Engineer: How does an antibody grip a helical surface where acids, bases and amides are mixed with a few hydrophobic side chains? The target is a DUF4164 family protein from Hyphomicrobiales.

Target: MSLTDPTSLSAAELADRIAILRDNIRQITEQAASQSGAADEERNADRLAQQSEELDALLKEQERRLSK

Starting antibody Fv: VH: QVQLVQSGAEVKKPGASVKVSCKASGYNITYYKTNWMRQAPGQGLEWMGWINASLGIIKYADKFQGRVTFTLDTSISTAYMELSRLRSDDTAVYYCARQSPSSGAIEYWGQGTLVTVSS VL: DVVMTQSPLSLPVTLGQPASISCRSSQSLLYSDGDNYLHWYLQKPGQSPQLLIYKASNRASGVPDRFSGSGSGTDFTLKISRVEAEDVGVYYCMQSVQSPYTFGQGTKLEIK

The two are predicted to dock like this:
Amino acid sequence: MSLTDPTSLSAAELADRIAILRDNIRQITEQAASQSGAADEERNADRLAQQSEELDALLKEQERRLSK
Amino acid sequence: QVQLVQSGAEVKKPGASVKVSCKASGYNITYYKTNWMRQAPGQGLEWMGWINASLGIIKYADKFQGRVTFTLDTSISTAYMELSRLRSDDTAVYYCARQSPSSGAIEYWGQGTLVTVSS
Amino acid sequence: DVVMTQSPLSLPVTLGQPASISCRSSQSLLYSDGDNYLHWYLQKPGQSPQLLIYKASNRASGVPDRFSGSGSGTDFTLKISRVEAEDVGVYYCMQSVQSPYTFGQGTKLEIK
Repeated sequence: MSLTDPTSLSAAELADRIAILRDNIRQITEQAASQSGAADEERNADRLAQQSEELDALLKEQERRLSK
Repeated sequence: QVQLVQSGAEVKKPGASVKVSCKASGYNITYYKTNWMRQAPGQGLEWMGWINASLGIIKYADKFQGRVTFTLDTSISTAYMELSRLRSDDTAVYYCARQSPSSGAIEYWGQGTLVTVSS
Repeated sequence: DVVMTQSPLSLPVTLGQPASISCRSSQSLLYSDGDNYLHWYLQKPGQSPQLLIYKASNRASGVPDRFSGSGSGTDFTLKISRVEAEDVGVYYCMQSVQSPYTFGQGTKLEIK
């Protein structure tokens, strides 16, 4: 259960968190390309899903602020 | 204000291990990659690897694989680097630093920790 | 590994004169996002390295505008338009496009 509330972040914190999640997704993708095995693929898929969901929430908040 | 404060200088004998601490303030250490570098006296900078606590992923430079361990204690916002089976050419200043996720630059550096390995 | 080669390795400069440092990489530092992951650092005597330029041409916060970076792919340049006493130290280029991250050998800038 996430305790993160995107609306509570400063503009700088929001930008940093978005950049962090994008970099993490890139790392997961690059790591998956070099690994083999079903357990590794399942763990990477779980990480990717979690990171992508958080990124989507942050991007929606960023878009909300820009439409004001 | 982002700040990284490292533990003090150490003198070790060959074959021993050293553990350098790096206390972060002004940010959440689990969100950013913490990099470790070293610099032998009068020499250039050498990257040792990074830890990404948010993903549970660690990268070690191949040269140090098997001898170096990166850990975090998030309760005290502190990163650690432990280097084992020390030899005289491990004498260096060791730095921790925070990496920028947007630029990839290693942007905020600790003050350095001198580790001297001598018999 | 990506080999980073700096020149010159020693750079004596008269105060107020310009300085230029070259960094070449053995592989392209241009990433698929269109950016060059090449960074410049200054290590002043007795201090930790400090970031000057990130992604080839962007000045880090607080860095004077007399510092500029340029280049793309494998050839990069750091320029100081007018050297000041506080610019003394060793300059490093570094790539973060792929593991292991690698630094150039350093360029020692001295006032002559």

Analyst: Every structure and outcome here is a model's prediction, untested by any assay. Numbering is sequential along each chain.

Engineer: What does heavy-chain isoleucine 57 to glutamine do?

Analyst: Predicted binding is about the same, so the starting sequence remains the working design. Isoleucine lies against target Gln31 and Arg47. Glutamine keeps the Arg47 contact and hydrogen-bonds to target Gln27 and Gln31, without evident benefit.

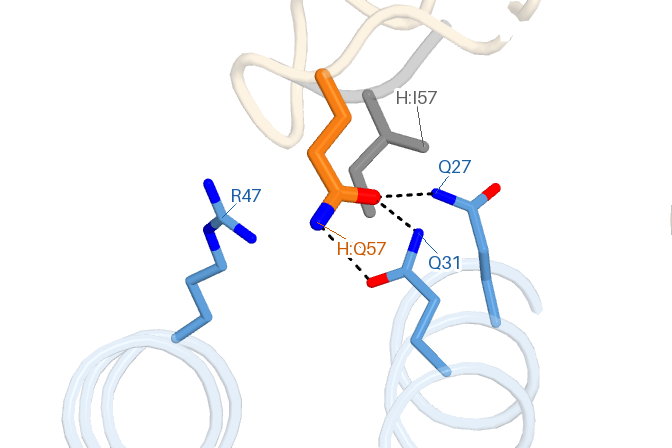
Heavy-chain isoleucine 57 (gray) to glutamine (orange) is shown with target Gln27, Gln31 and Arg47 (blue). Throughout, dashed lines are the polar contacts of just the one model drawn; only those that persist from model to model count as bonds in the text.

Engineer: And heavy-chain alanine 53 to proline with serine 54 to aspartate?

Analyst: Predicted binding is stronger, and both enter the working design. Aspartate retains serine's hydrogen bond to target Asn24 and adds a salt bridge to target Arg17. That pairing plausibly helps, though proline, which like alanine makes no steady contact, may contribute by shaping the loop.

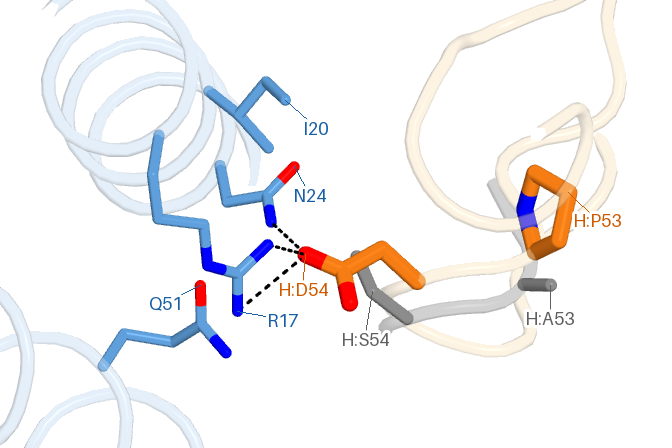
Heavy-chain alanine 53 to proline and serine 54 to aspartate appear with target Arg17 and Asn24.

Engineer: Heavy-chain serine 102 to alanine and serine 103 to leucine, plus light-chain valine 97 to leucine?

Analyst: This trial ranks higher, and all three carry forward. Neither heavy-chain position gains contacts. Light-chain 97 goes from grazing target Glu30 to hydrogen-bonding target Arg26 through backbone, while light-chain Ser96 and Ser99 gain backbone bonds to Arg26 and Glu30, respectively. The light-chain loop may sit better, but no mutation is isolated.

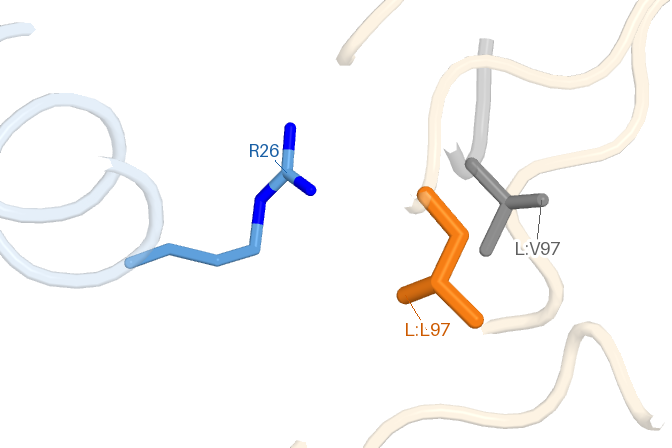
Light-chain valine 97 to leucine appears with target Arg26.

Engineer: What about heavy-chain aspartate 54 to lysine?

Analyst: Predicted binding is far weaker, with no reliable pose, so aspartate stays. Replacing target Arg17's salt-bridge partner with a positive charge probably turns attraction into repulsion.

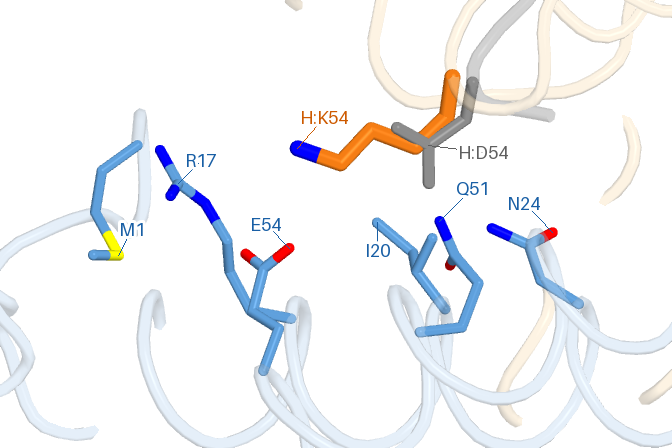
Heavy-chain aspartate 54 to lysine appears with target Arg17 and Asn24.

Engineer: Heavy-chain tryptophan 50 to serine, isoleucine 57 to glutamate and alanine 102 to threonine?

Analyst: The set underperforms in silico and is dropped. Glutamate turns packing against target Arg47 into a salt bridge and bonds to target Gln31, while threonine settles against target Ala19. However, tryptophan's contact with target Gln27 disappears, as do light-chain contacts with target Glu30. Those losses may outweigh the gains.

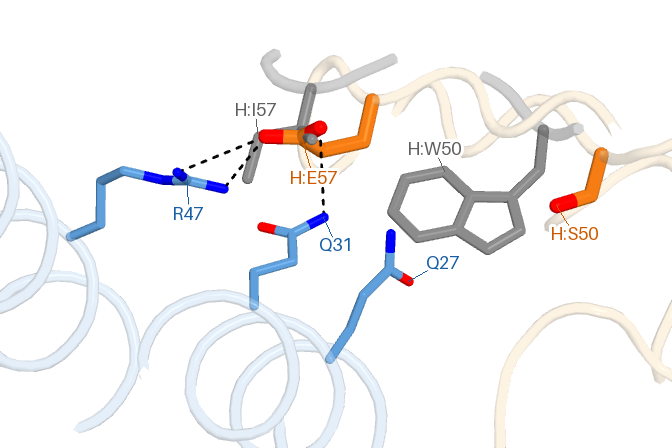
Heavy-chain tryptophan 50 to serine and isoleucine 57 to glutamate appear with target Gln27, Gln31 and Arg47.

Engineer: Suppose heavy-chain tryptophan 50 to serine comes with aspartate 54 to isoleucine and isoleucine 57 to serine?

Analyst: That ranks far lower and is discarded. The complex cannot be placed confidently. The original side chains engage target Gln27, Arg17, Asn24 and Arg47, so removing bulk and charge together presumably costs too much.

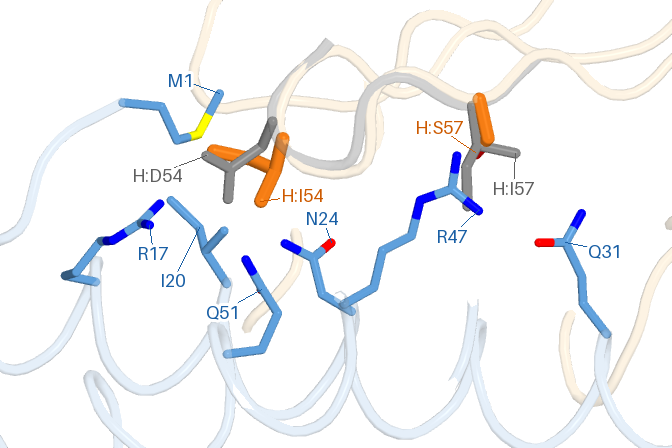
Heavy-chain aspartate 54 to isoleucine and isoleucine 57 to serine are overlaid on the earlier pose, with target Arg17 and Arg47.

Engineer: Heavy-chain leucine 55 to arginine, with light-chain tyrosine 31 to phenylalanine?

Analyst: The modelled interaction gets weaker, and neither is kept. Arginine gives up leucine's contacts with target Asn24, Ile28 and Arg47. It pairs with target Glu54 but approaches the like-charged target Arg17, a likely penalty. Phenylalanine extends packing from target Arg26 to Thr29 and Glu30, though its separate effect is unknown.

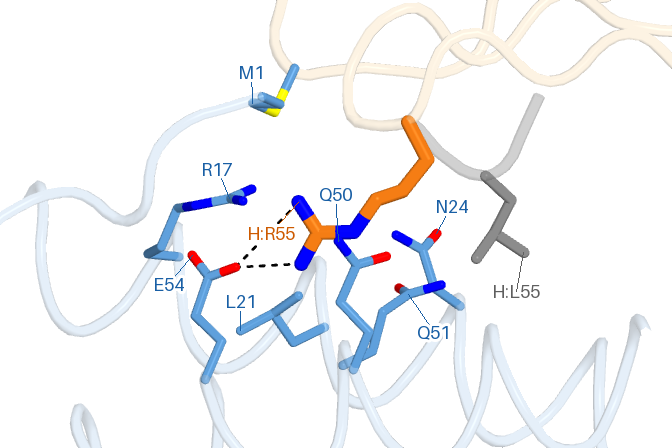
Heavy-chain leucine 55 to arginine appears with target Arg17, Gln51 and Glu54.

Engineer: How about heavy-chain proline 101 to alanine, alanine 102 to serine and alanine 105 to valine?

Analyst: They are predicted to diminish binding sharply and are left out. Position 101 keeps target Ile20 but loses Ala19, while the other two remain peripheral. Light-chain backbone bonds to target Arg26 and Glu30 also go, suggesting that reshaping this loop disturbs its neighbour.

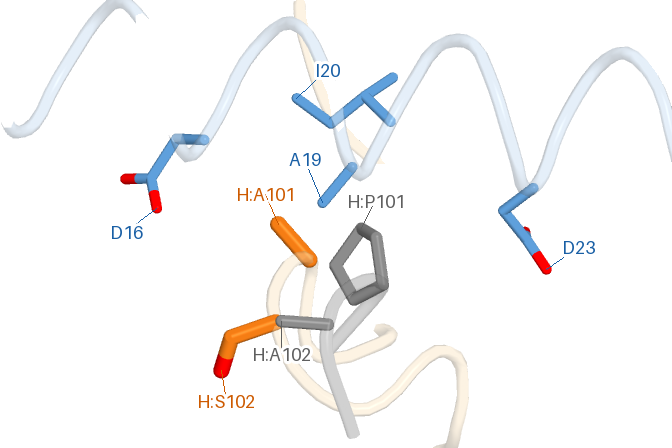
Heavy-chain proline 101 to alanine and alanine 102 to serine appear with target Ala19 and Ile20.

Engineer: Heavy-chain tyrosine 31 to valine?

Analyst: It ranks about level, so tyrosine stays. The ring rests on target Met1, whereas valine only brushes target Ile20, suggesting that the Met1 contact matters little.

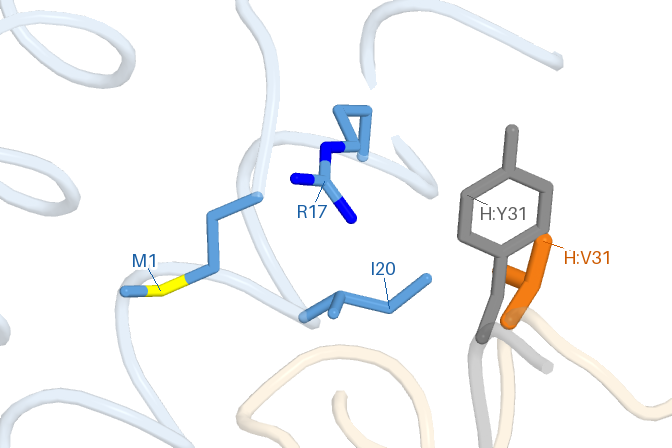
Heavy-chain tyrosine 31 to valine appears with target Met1 and Ile20.

Engineer: What does heavy-chain isoleucine 57 to glutamine do in the current working design?

Analyst: It outperforms in silico and is adopted. Glutamine preserves packing against target Arg47 and adds hydrogen bonds to target Gln27 and Asn44. Target Asp23 trades its salt bridge with heavy-chain Lys33 for contacts with heavy-chain Gln99 and Pro101, and heavy-chain Tyr32 loses its bond to target Asp16. Since this mutation is neutral in the starting design, its value apparently depends on the intervening changes.

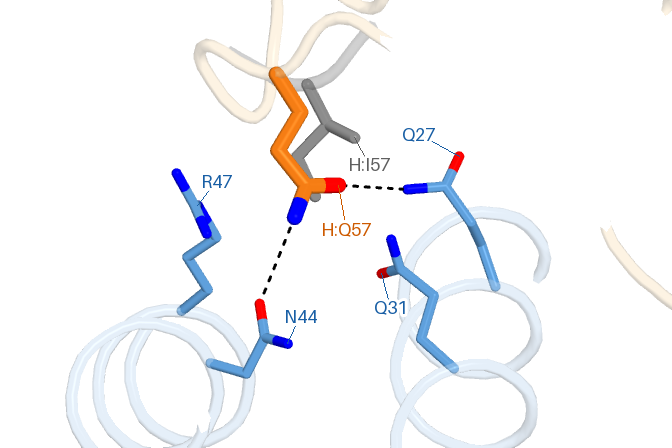
Heavy-chain isoleucine 57 to glutamine appears with target Gln27, Asn44 and Arg47.

Engineer: And heavy-chain tyrosine 31 to phenylalanine?

Analyst: Predicted binding hardly moves, and the working design stands. Without the hydroxyl, the ring leaves target Met1 and skims Arg17 and Ile20, so that group seems dispensable.

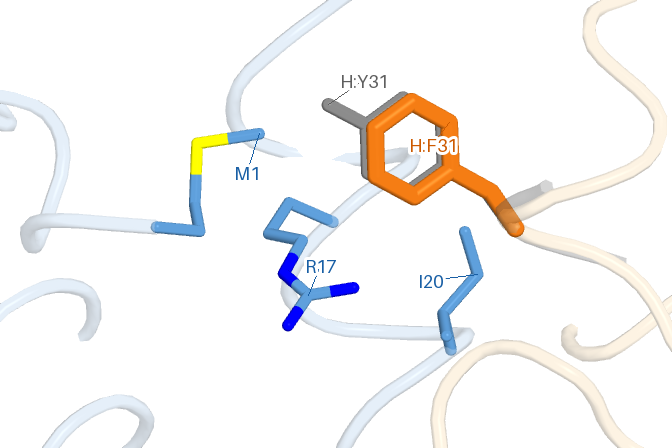
Heavy-chain tyrosine 31 to phenylalanine appears with target Met1, Arg17 and Ile20.

Engineer: Heavy-chain tyrosine 31 to glutamate with glycine 104 to tryptophan?

Analyst: The modelled interaction gets much weaker, so both are dropped. Glutamate loses target Met1. Tryptophan bonds to target Asp23 and lies against Arg26, both of which glycine scarcely reaches. Some earlier contacts return, but heavy-chain Gln57 and Gln99 lose their bonds to target Asn44 and Asp23. The added bulk or charge could be responsible; the contacts do not settle it.

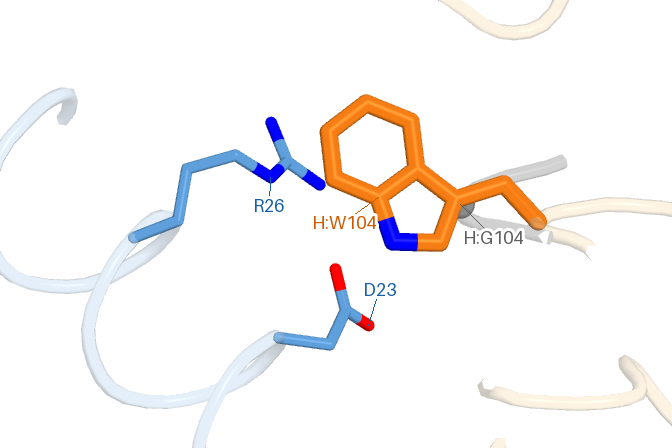
Heavy-chain glycine 104 to tryptophan appears with target Asp23 and Arg26.

Engineer: Heavy-chain aspartate 54 to lysine alongside glycine 56 to isoleucine?

Analyst: The pair ranks far lower and is rejected, with no trustworthy pose. Lysine again removes the acid facing target Arg17. That alone could suffice, so the effect of replacing glycine near target Arg47 is unclear.

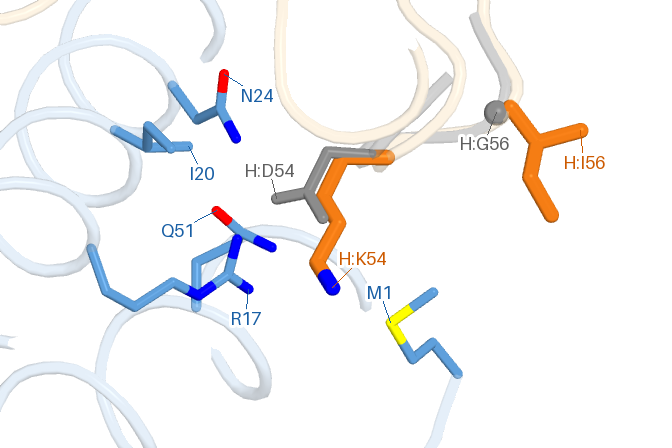
Heavy-chain aspartate 54 to lysine and glycine 56 to isoleucine are overlaid on the earlier pose, with target Arg17 and Asn24.

Engineer: Heavy-chain tyrosine 31 to leucine and aspartate 54 to glutamate, with light-chain serine 96 to threonine?

Analyst: They perform comparably in silico, and none carries forward. Leucine loses target Met1, and threonine preserves the backbone bond to target Arg26. Glutamate loses the bond to target Asn24 but still pairs with Arg17, suggesting that charge matters more than length.

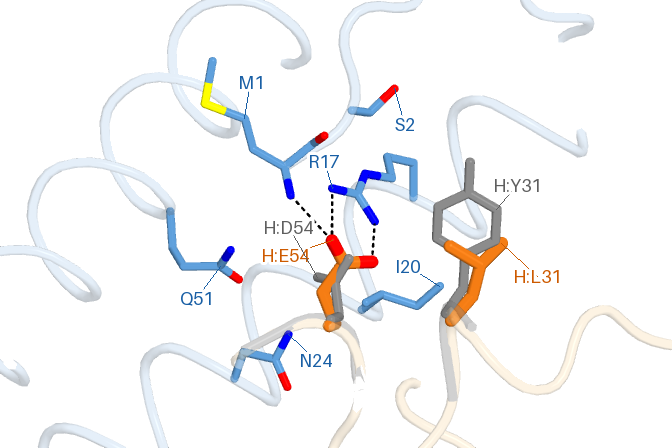
Heavy-chain tyrosine 31 to leucine and aspartate 54 to glutamate appear with target Met1, Arg17 and Asn24.

Engineer: Heavy-chain tyrosine 31 to tryptophan with tyrosine 32 to phenylalanine?

Analyst: Predicted binding is essentially unchanged, so both tyrosines remain. They touch target Met1 and Ile20, while the new rings spread across target Glu13, Asp16, Arg17 and Ile20. Heavy-chain Leu55 loses target Arg47 and heavy-chain Gln57 loses target Asn44, perhaps cancelling any gain.

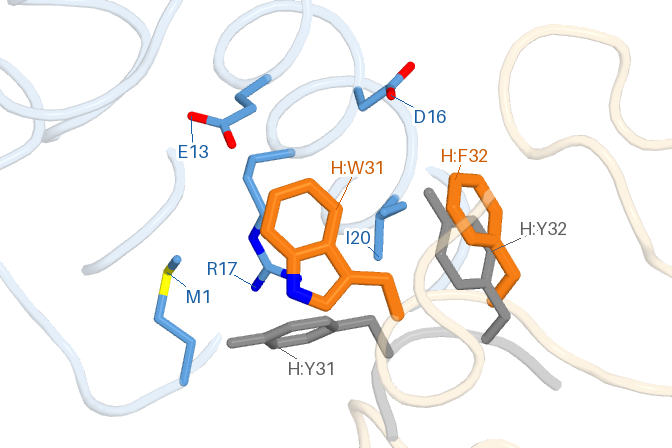
Heavy-chain tyrosine 31 to tryptophan and tyrosine 32 to phenylalanine appear with target Glu13, Asp16, Arg17 and Ile20.

Engineer: Which design comes out best?

Analyst: The one carrying heavy-chain Pro53, Asp54, Gln57, Ala102 and Leu103 with light-chain Leu97. It ranks far higher than the start, with a confidently predicted interface.

Final design: VH: QVQLVQSGAEVKKPGASVKVSCKASGYNITYYKTNWMRQAPGQGLEWMGWINPDLGQIKYADKFQGRVTFTLDTSISTAYMELSRLRSDDTAVYYCARQSPALGAIEYWGQGTLVTVSS VL: DVVMTQSPLSLPVTLGQPASISCRSSQSLLYSDGDNYLHWYLQKPGQSPQLLIYKASNRASGVPDRFSGSGSGTDFTLKISRVEAEDVGVYYCMQSLQSPYTFGQGTKLEIK

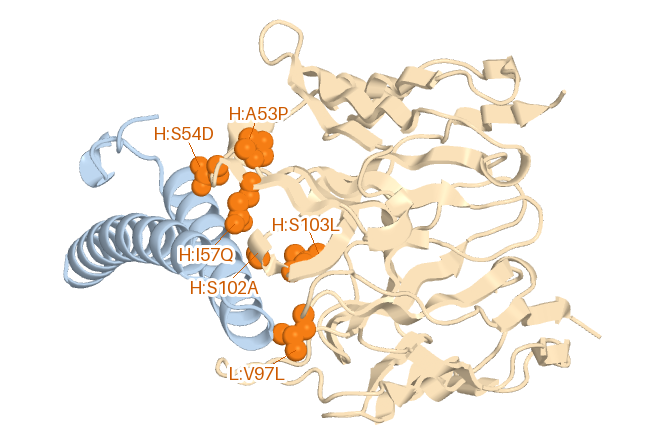
The final complex shows the target in pale blue, the binder in pale orange and mutated side chains as orange spheres.

Engineer: So what does this target want?

Analyst: On the heavy chain, the predictions favor an acid at 54 facing target Arg17 and, in this setting, glutamine at 57 bridging target Gln27 and Asn44. Heavy-chain Asn52, never varied, offers another amide to target Asn24 and Gln27.

Less directly, combined mutations support keeping heavy-chain Trp50 against target Gln27, heavy-chain Leu55 against target Ile28, and heavy-chain Pro101 over target Ala19 and Ile20, with light-chain contacts to target Arg26 and Glu30. Heavy-chain 31 tolerates varied hydrophobic side chains.

The predictions disfavor positive charge near target Arg17, and possibly bulk at heavy-chain 104. Extra contacts alone are a poor guide to stronger predicted binding.